# Mutating a helical minibinder against ferrous iron transport protein A

The target was ferrous iron transport protein A from Zhihengliuella. Every structure and outcome described here was predicted by computer, and none has been tested experimentally.

Target sequence: MGEEQTNEGTPPGDVEWIVTVEEKYRAQIGDVTAALESAGLRVDRVLKTLGIVCGSAGGDCRVAFASIEGVASVDAERSIRIAPPDSDVQ

Starting binder sequence: SSEEFEEILKSLKRLIKLFKRAIKLYKIVDKEEKKEVLVEIIELFRRFRELFREFVKSSDSESSKKFKKEIKKEIKDMEKKIKKLLKQ

Computed backbone of the complex, before any changes:
């Protein structure tokens, strides 16, 4: 059985976010990342050269993340699990 | 849902633009930075494919068919570009 996933940073109801930093703020991505963490983002990866911060947070966080200075866009990389897959065949 | 479909589609379009900018950046940076940018381009592509899988699950069949086809073409193009960069 190689089908079990370790959902360490993505509990049920959490969304994986892709946050794009404005190019002129790329040198300040550390500051933008810290602000995102303070707003509730559990940072998974920083693509510092591309100016992208990836992480997970609640689905309500889009507006908060989008309001941070230096954030160009916020996109959901959804892992939608409304119900456990093995609890219901329907 | 219609809202979920439109949000995922918007995100896919943004990521396509981001990928294209990443390819342009790759062309202008020095050798040391090219390696880092390539790793980041591959990671961006991986996340794009995950989002595309969610897009396929979220869409109704008829209105989304054109967009699915269009985005599959983008995926093939992205794969070809990454393969070329890996050969360098």
């Amino acid at each position: 059985m190689g089908e079990e996933q370790t959902n360490e940073g993505t509990p049920p109801g959490d969304v994986e976010w892709i946050v794009t930093v404005e190019e002129k703020y790329r040198a300040q991505i550390g500051d933008v990342t810290a602000a995102l963490e303070s707003a509730g983002l559990r940072v998974d990866r920083v693509l510092k050269t591309l100016g992208i911060v990836c992480g997970s947070a609640g689905g309500d966080c889009r507006v908060a993340f989008a309001s941070i200075e230096g954030v160009a866009s916020v996109d959901a990389e959804r892992s939608i699990r409304i119900a456990p897959p093995d609890s219901d065949v329907q | 849902s219609s809202e979920e479909f439109e949000e995922i589609l918007k995100s896919l379009k943004r990521l396509i633009k981001l990928f294209k900018r990443a390819i342009k950046l790759y062309k202008i940076v020095d050798k040391e930075e090219k390696k880092e940018v390539l790793v980041e381009i591959i990671e961006l592509f991986r996340r794009f494919r995950e989002l595309f899988r969610e897009f396929v699950k979220s869409s109704d069949s008829e209105s989304s068919k054109k967009f699915k086809k269009e985005i599959k073409k983008e995926i093939k193009d992205m794969e070809k570009k990454i393969k070329k960069l890996l050969k360098q």

The 88-residue binder laid two helices across the target's strands and an adjoining loop. On helix 1, Ser11 and Arg14 engaged target Asp75, while Leu15, Leu18 and Ala22 rested against the target surface. On helix 2, Glu40 hydrogen-bonded to the backbone of the target's Lys48–Leu50 loop, Leu44 met nonpolar side chains, and Glu43 and Arg47 formed salt bridges. All mutations below were in the binder, each made on the best design so far, called the current lead.

1. The first design changed leucine 44 to tryptophan on helix 2, where the leucine lay against target Leu50 and Ile52. Compared with the starting design, it ranked lower for predicted binding. No reliable pose emerged, but the bulky indole may have been too large for this nonpolar patch.

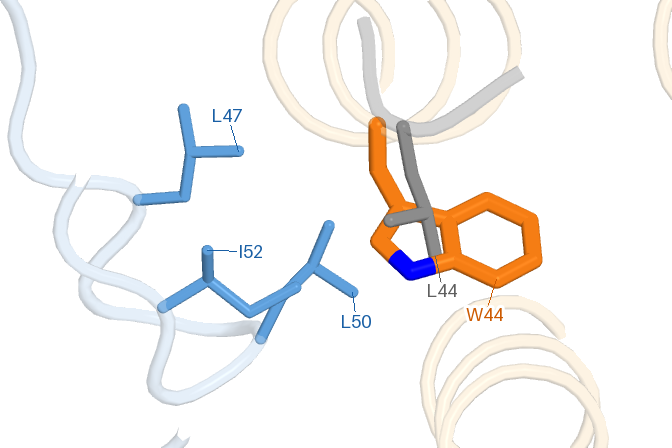
Leucine 44 to tryptophan, with the old side chain in gray, the new one in orange, and target Leu47, Leu50 and Ile52 in blue. Only one of the repeated predictions is pictured each time, with dashes for its possible hydrogen bonds; the description keeps to bonds found in a majority of the models.

2. Next came serine 11 to asparagine on helix 1 and glutamate 33 to threonine on helix 2. The serine had hydrogen-bonded to target Asp75, while the glutamate only grazed target Thr49. Binding was expected to be weaker than the current lead's, and the binder's placement was uncertain. Asparagine may have disturbed the hydrogen bond, though neither mutation was tested alone.

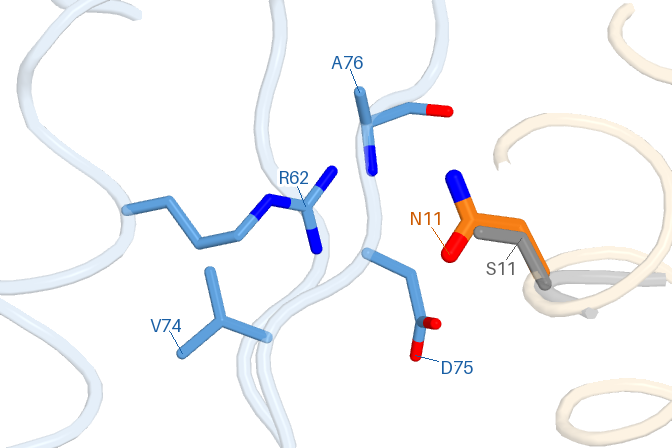
Serine 11 to asparagine, overlaid on the earlier pose near target Arg62, Asp75 and Ala76.

3. Mutating leucine 44 to valine revisited the contact with target Leu50 and Ile52. The predicted complex was far looser than the current lead's and had no dependable pose. Valine is shorter and less suited to helices. Together with the tryptophan result, this suggested that the site needed leucine's shape as well as its hydrophobicity.

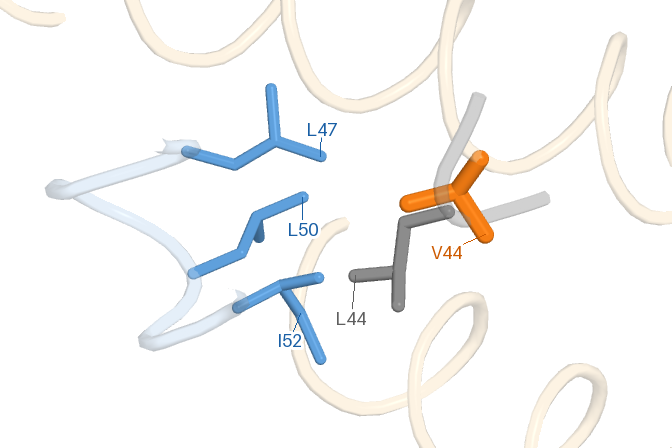
Leucine 44 to valine, beside target Leu47, Leu50 and Ile52.

4. This design combined arginine 14 to lysine with leucine 15 to alanine on helix 1. The arginine had paired with target Asp75 and touched target Ser73, close to the like charge of target Arg62. The leucine had covered target Ile18. The design ranked far below the current lead for predicted binding and could not be placed reliably. An altered salt bridge, lost nonpolar packing or both could have been responsible.

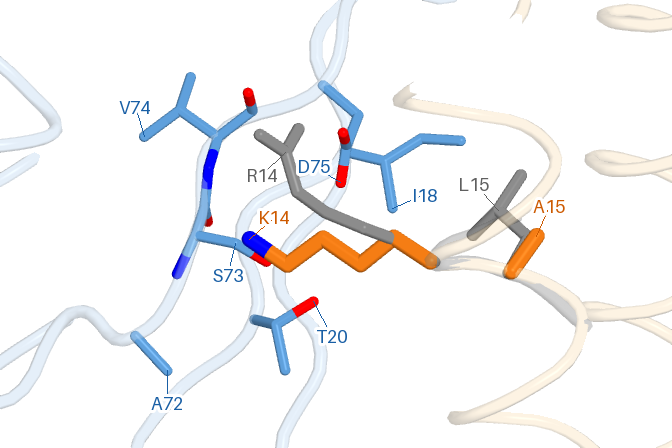
Arginine 14 to lysine and leucine 15 to alanine, overlaid on the earlier pose near target Ile18, Ser73 and Asp75.

5. Leucine 25 to isoleucine on helix 1 was paired with glutamate 50 to arginine on helix 2. The leucine had brushed target Thr49 and Leu50, and the glutamate had lain against target Glu77. Expected binding was stronger, and this design became the current lead. Binder Arg50 formed salt bridges with target Glu16 and Glu77, while binder Ile25 stayed peripheral. Elsewhere, binder Glu4 paired with target Arg78, and binder Glu40 lost a hydrogen bond to target Thr49. Turning charge repulsion into attraction was a plausible explanation, although the two mutations were never separated.

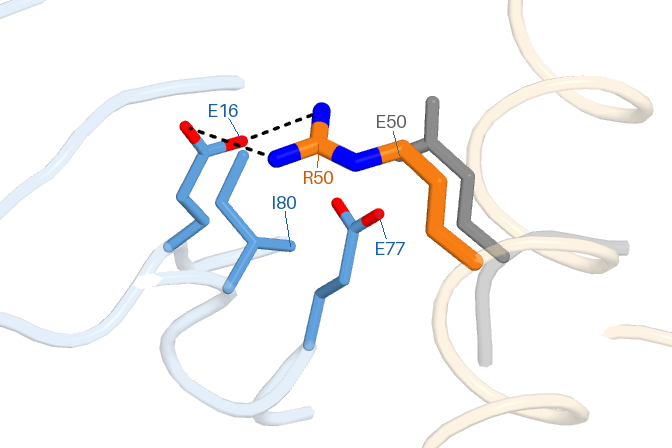
Glutamate 50 to arginine, with target Glu16, Glu77 and Ile80.

6. Glutamate 54 to serine altered a helix 2 residue that leaned on target Arg78. The modelled complex was tighter than the current lead's, so the mutation was kept. The serine hardly reached target Arg78, and binder Glu4 stopped packing against that residue. These contacts did not explain the gain, though removing a negative charge near target Glu77 may have helped.

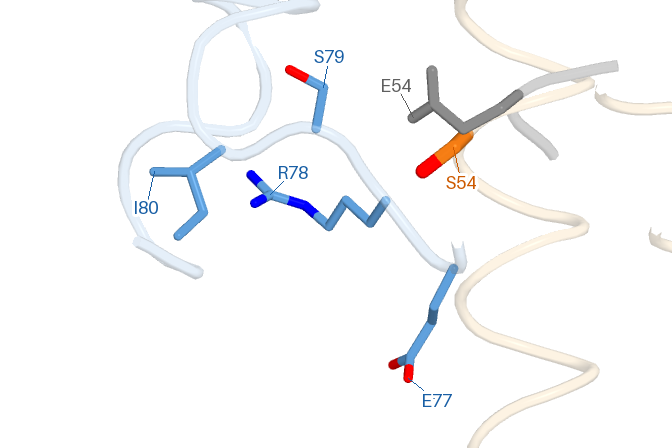
Glutamate 54 to serine, near target Glu77, Arg78 and Ser79.

7. Leucine 18 to arginine replaced a helix 1 residue in light contact with target Thr20 and Ile52. Against the current lead, it ranked far lower for predicted binding. Its pose was unresolved, but a long, charged side chain probably fitted poorly against this uncharged surface.

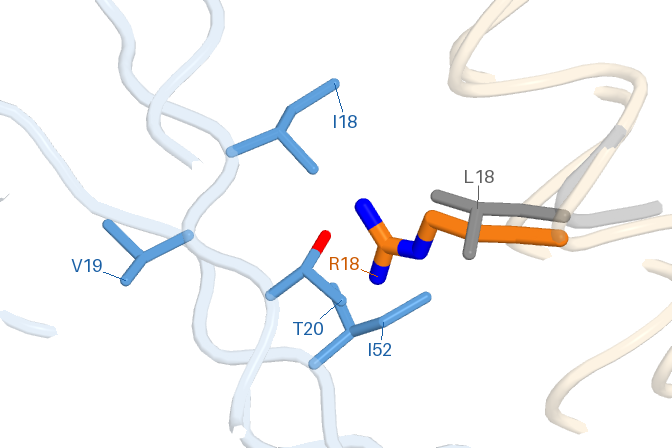
Leucine 18 to arginine, overlaid on the earlier pose near target Ile18, Thr20 and Ile52.

8. Arginine 47 to glutamate reversed a charge on helix 2. The arginine had bridged target Asp44 and Glu77 and rested on target Cys54, with target Arg45 nearby. Binding was expected to be far weaker than the current lead's, and no trustworthy pose was found. The mutation likely exchanged two salt bridges for repulsion between acids.

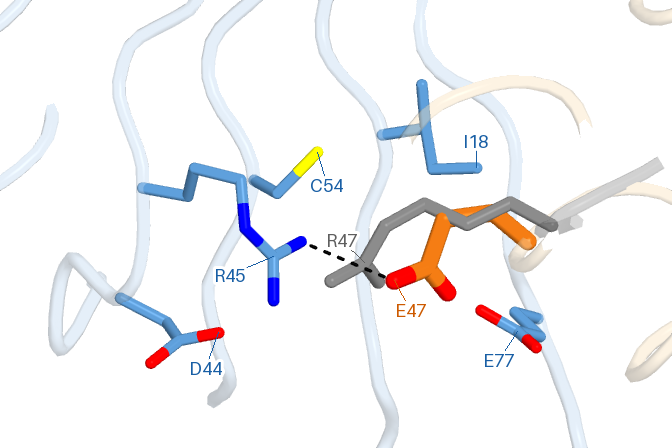
Arginine 47 to glutamate, among target Asp44, Arg45, Cys54 and Glu77.

9. Alanine 22 to arginine changed a helix 1 residue that sat against target Leu50. The computed complex was much looser than the current lead's, with an uncertain geometry. A spot that suited a methyl group may have had no room for arginine and nothing to offset its charge.

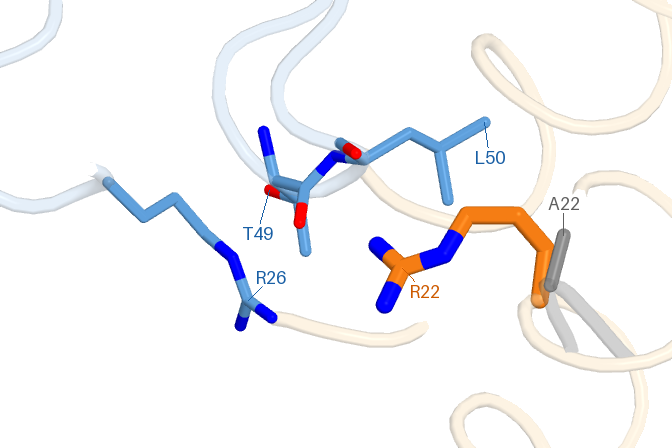
Alanine 22 to arginine, overlaid on the earlier pose near target Arg26, Thr49 and Leu50.

10. Phenylalanine 45 to tyrosine added a hydroxyl to a helix 2 residue with no lasting target contact. It ranked above the current lead for predicted binding and was carried forward. The tyrosine also stayed off the interface, and salt bridges disappeared between binder Arg21 and target Glu23 and between binder Glu43 and target Arg45. The contacts offered no reason for the improvement.

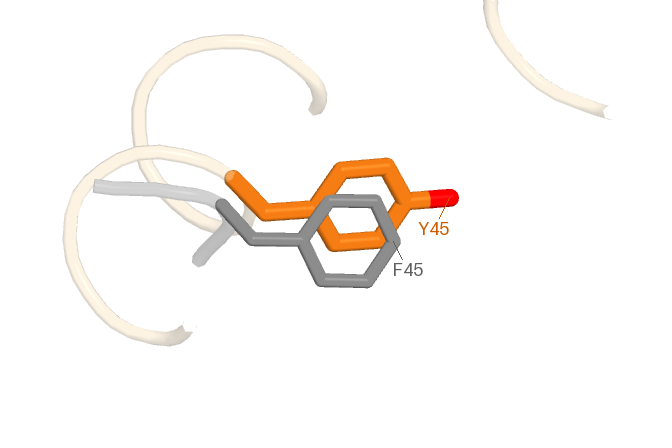
Phenylalanine 45 to tyrosine, with no target residue close enough to draw.

11. This design joined serine 11 to glutamine with leucine 51 to lysine. The serine had hydrogen-bonded to target Asp75, while the leucine, on helix 2, touched target Glu77 and shared a backbone hydrogen bond with it. Expected binding fell far below the current lead's, leaving no clear pose. Glutamine may have been too long, or lysine may have spoiled the packing, but their effects could not be told apart.

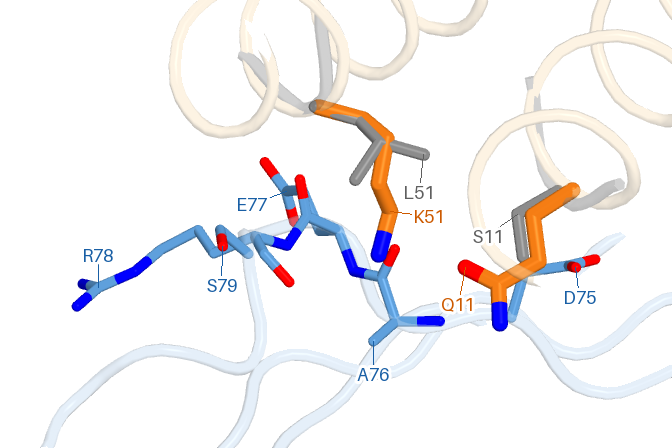
Leucine 51 to lysine and serine 11 to glutamine, overlaid on the earlier pose near target Asp75, Glu77 and Arg78.

12. Leucine 51 to valine changed the same neighbor of target Glu77, this time alone. The complex was predicted to be tighter, and the design became the current lead. The valine kept the packing but lost the backbone hydrogen bond, while binder Ser54 gained one to the backbone of target Glu77. A smaller side chain that remained nonpolar may have let the helix settle more favorably.

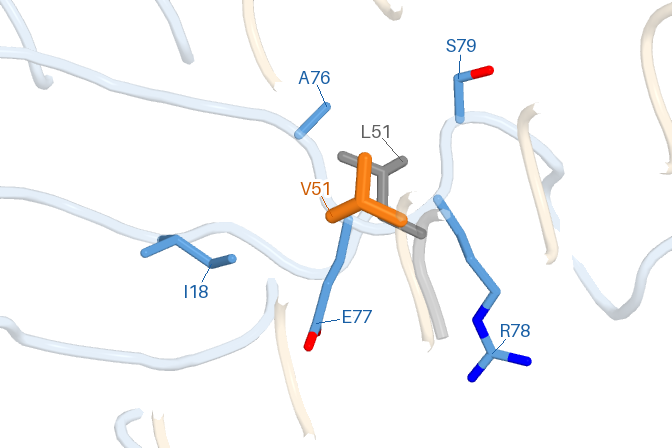
Leucine 51 to valine, with target Ile18, Ala76, Glu77 and Arg78.

13. Glutamate 36 to glutamine and valine 37 to alanine came together on helix 2. The glutamate had skimmed target Thr49, and the valine had pressed against it. The design ranked about level with the current lead for predicted binding and was not adopted. Both contacts persisted, but the pose shifted. Binder Glu7 moved from target Arg62 to Arg78, binder Ser11 moved from target Asp75 to the backbone of target Ala76, and binder Ile8 met target Ile80. These gains and losses may have cancelled.

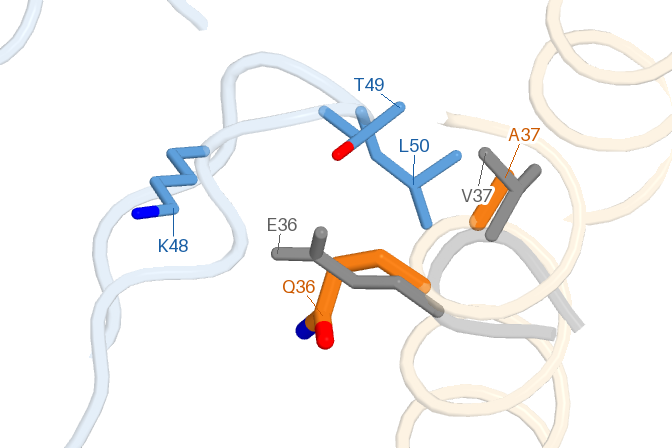
Valine 37 to alanine and glutamate 36 to glutamine, beside target Lys48, Thr49 and Leu50.

14. Leucine 18 to arginine was tried on the updated lead, where the leucine rested on target Thr20. Binding was expected to be far weaker than the current lead's, again without a reliable pose. The repeat suggested that the mismatch was local and unrelieved by the changes on helix 2.

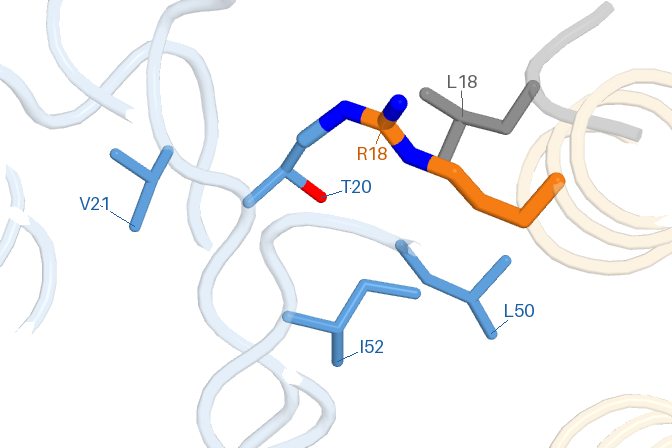
Leucine 18 to arginine, near target Thr20, Val21, Leu50 and Ile52.

15. Leucine 18 to arginine was then combined with valine 37 to alanine, at residues touching target Thr20 and Thr49, respectively. The modelled complex was far looser than the current lead's, and its arrangement was unclear. The arginine was the likelier cause, since it had produced a large drop by itself.

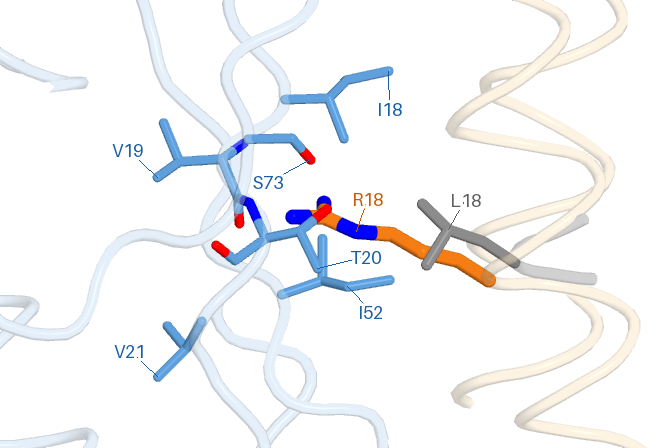
Leucine 18 to arginine, overlaid on the earlier pose near target Ile18, Thr20, Ile52 and Ser73.

16. Glutamate 36 to glutamine, made alone, neutralized a residue in marginal contact with target Thr49. It ranked lower than the current lead for predicted binding. The glutamine kept that faint contact, but binder Ser11 traded target Asp75 for the backbone of target Ala76, and binder Leu18 came off target Thr20. Design 13 had tolerated the same serine switch, so the lost packing may have mattered more, though its link to this mutation was unclear.

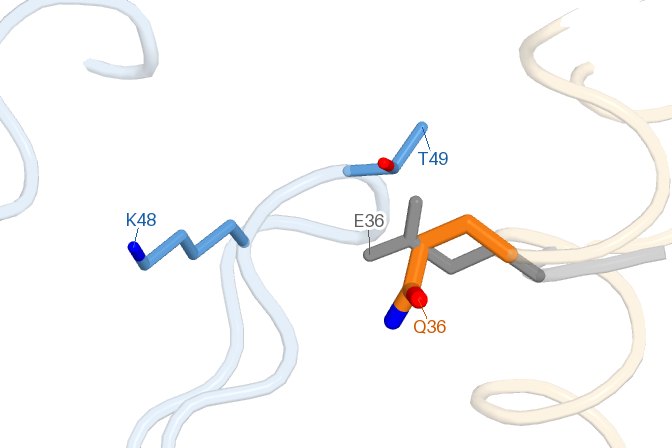
Glutamate 36 to glutamine, beside target Lys48 and Thr49.

17. Serine 61 to threonine changed a loop residue that made no consistent contact with the target. Expected binding was on par with the current lead's, so the lead stayed. The threonine likewise lay off the interface, which probably explained the neutral result, although binder Arg21 regained its salt bridge with target Glu23.

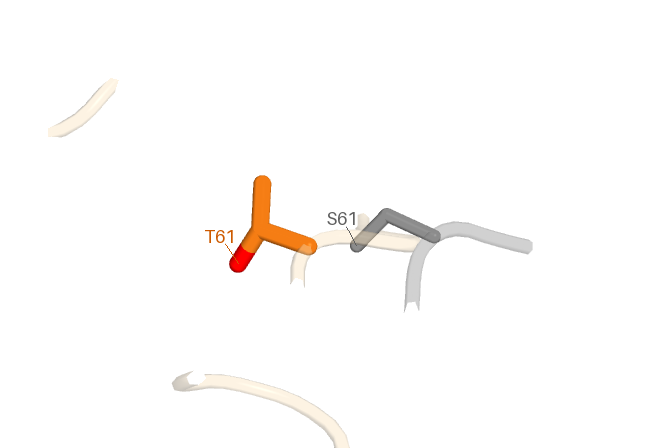
Serine 61 to threonine, with no target residue near enough to show.

The best design overall was design 12, which had a confidently modelled interface and ranked far above the start for predicted binding. It carried leucine 25 to isoleucine, phenylalanine 45 to tyrosine, glutamate 50 to arginine, leucine 51 to valine and glutamate 54 to serine.

Final binder sequence: SSEEFEEILKSLKRLIKLFKRAIKIYKIVDKEEKKEVLVEIIELYRRFRRVFRSFVKSSDSESSKKFKKEIKKEIKDMEKKIKKLLKQ

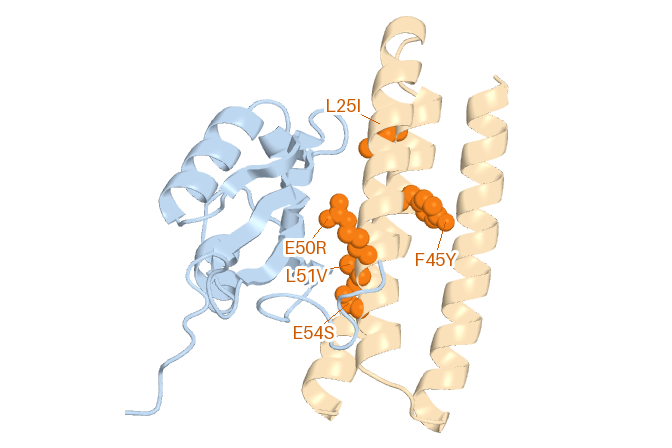
The final complex, with the target in pale blue, the binder in pale orange, and side chains that differ from the start as orange spheres.

For this target, the predictions favored positive charge facing the acidic patch, with binder Arg47 and Arg50 reaching target Glu16, Asp44 and Glu77. Beside them, they preferred a compact nonpolar residue at binder position 51 and a small polar one at 54. They also favored retaining binder Leu18, Ala22 and Leu44 against target Thr20, Leu50 and Ile52. Evidence from paired mutations supported keeping binder Ser11 and Arg14 at target Asp75, and binder Leu15 on target Ile18. In the final model, binder Glu40 held the target's loop backbone and binder Glu43 again paired with target Arg45, though neither was varied. Binder Tyr45 was preferred for reasons the contacts did not reveal. The changes to avoid, by these predictions, were an acid at binder position 47, arginine at 18 or 22, tryptophan or valine at 44, and glutamine alone at 36.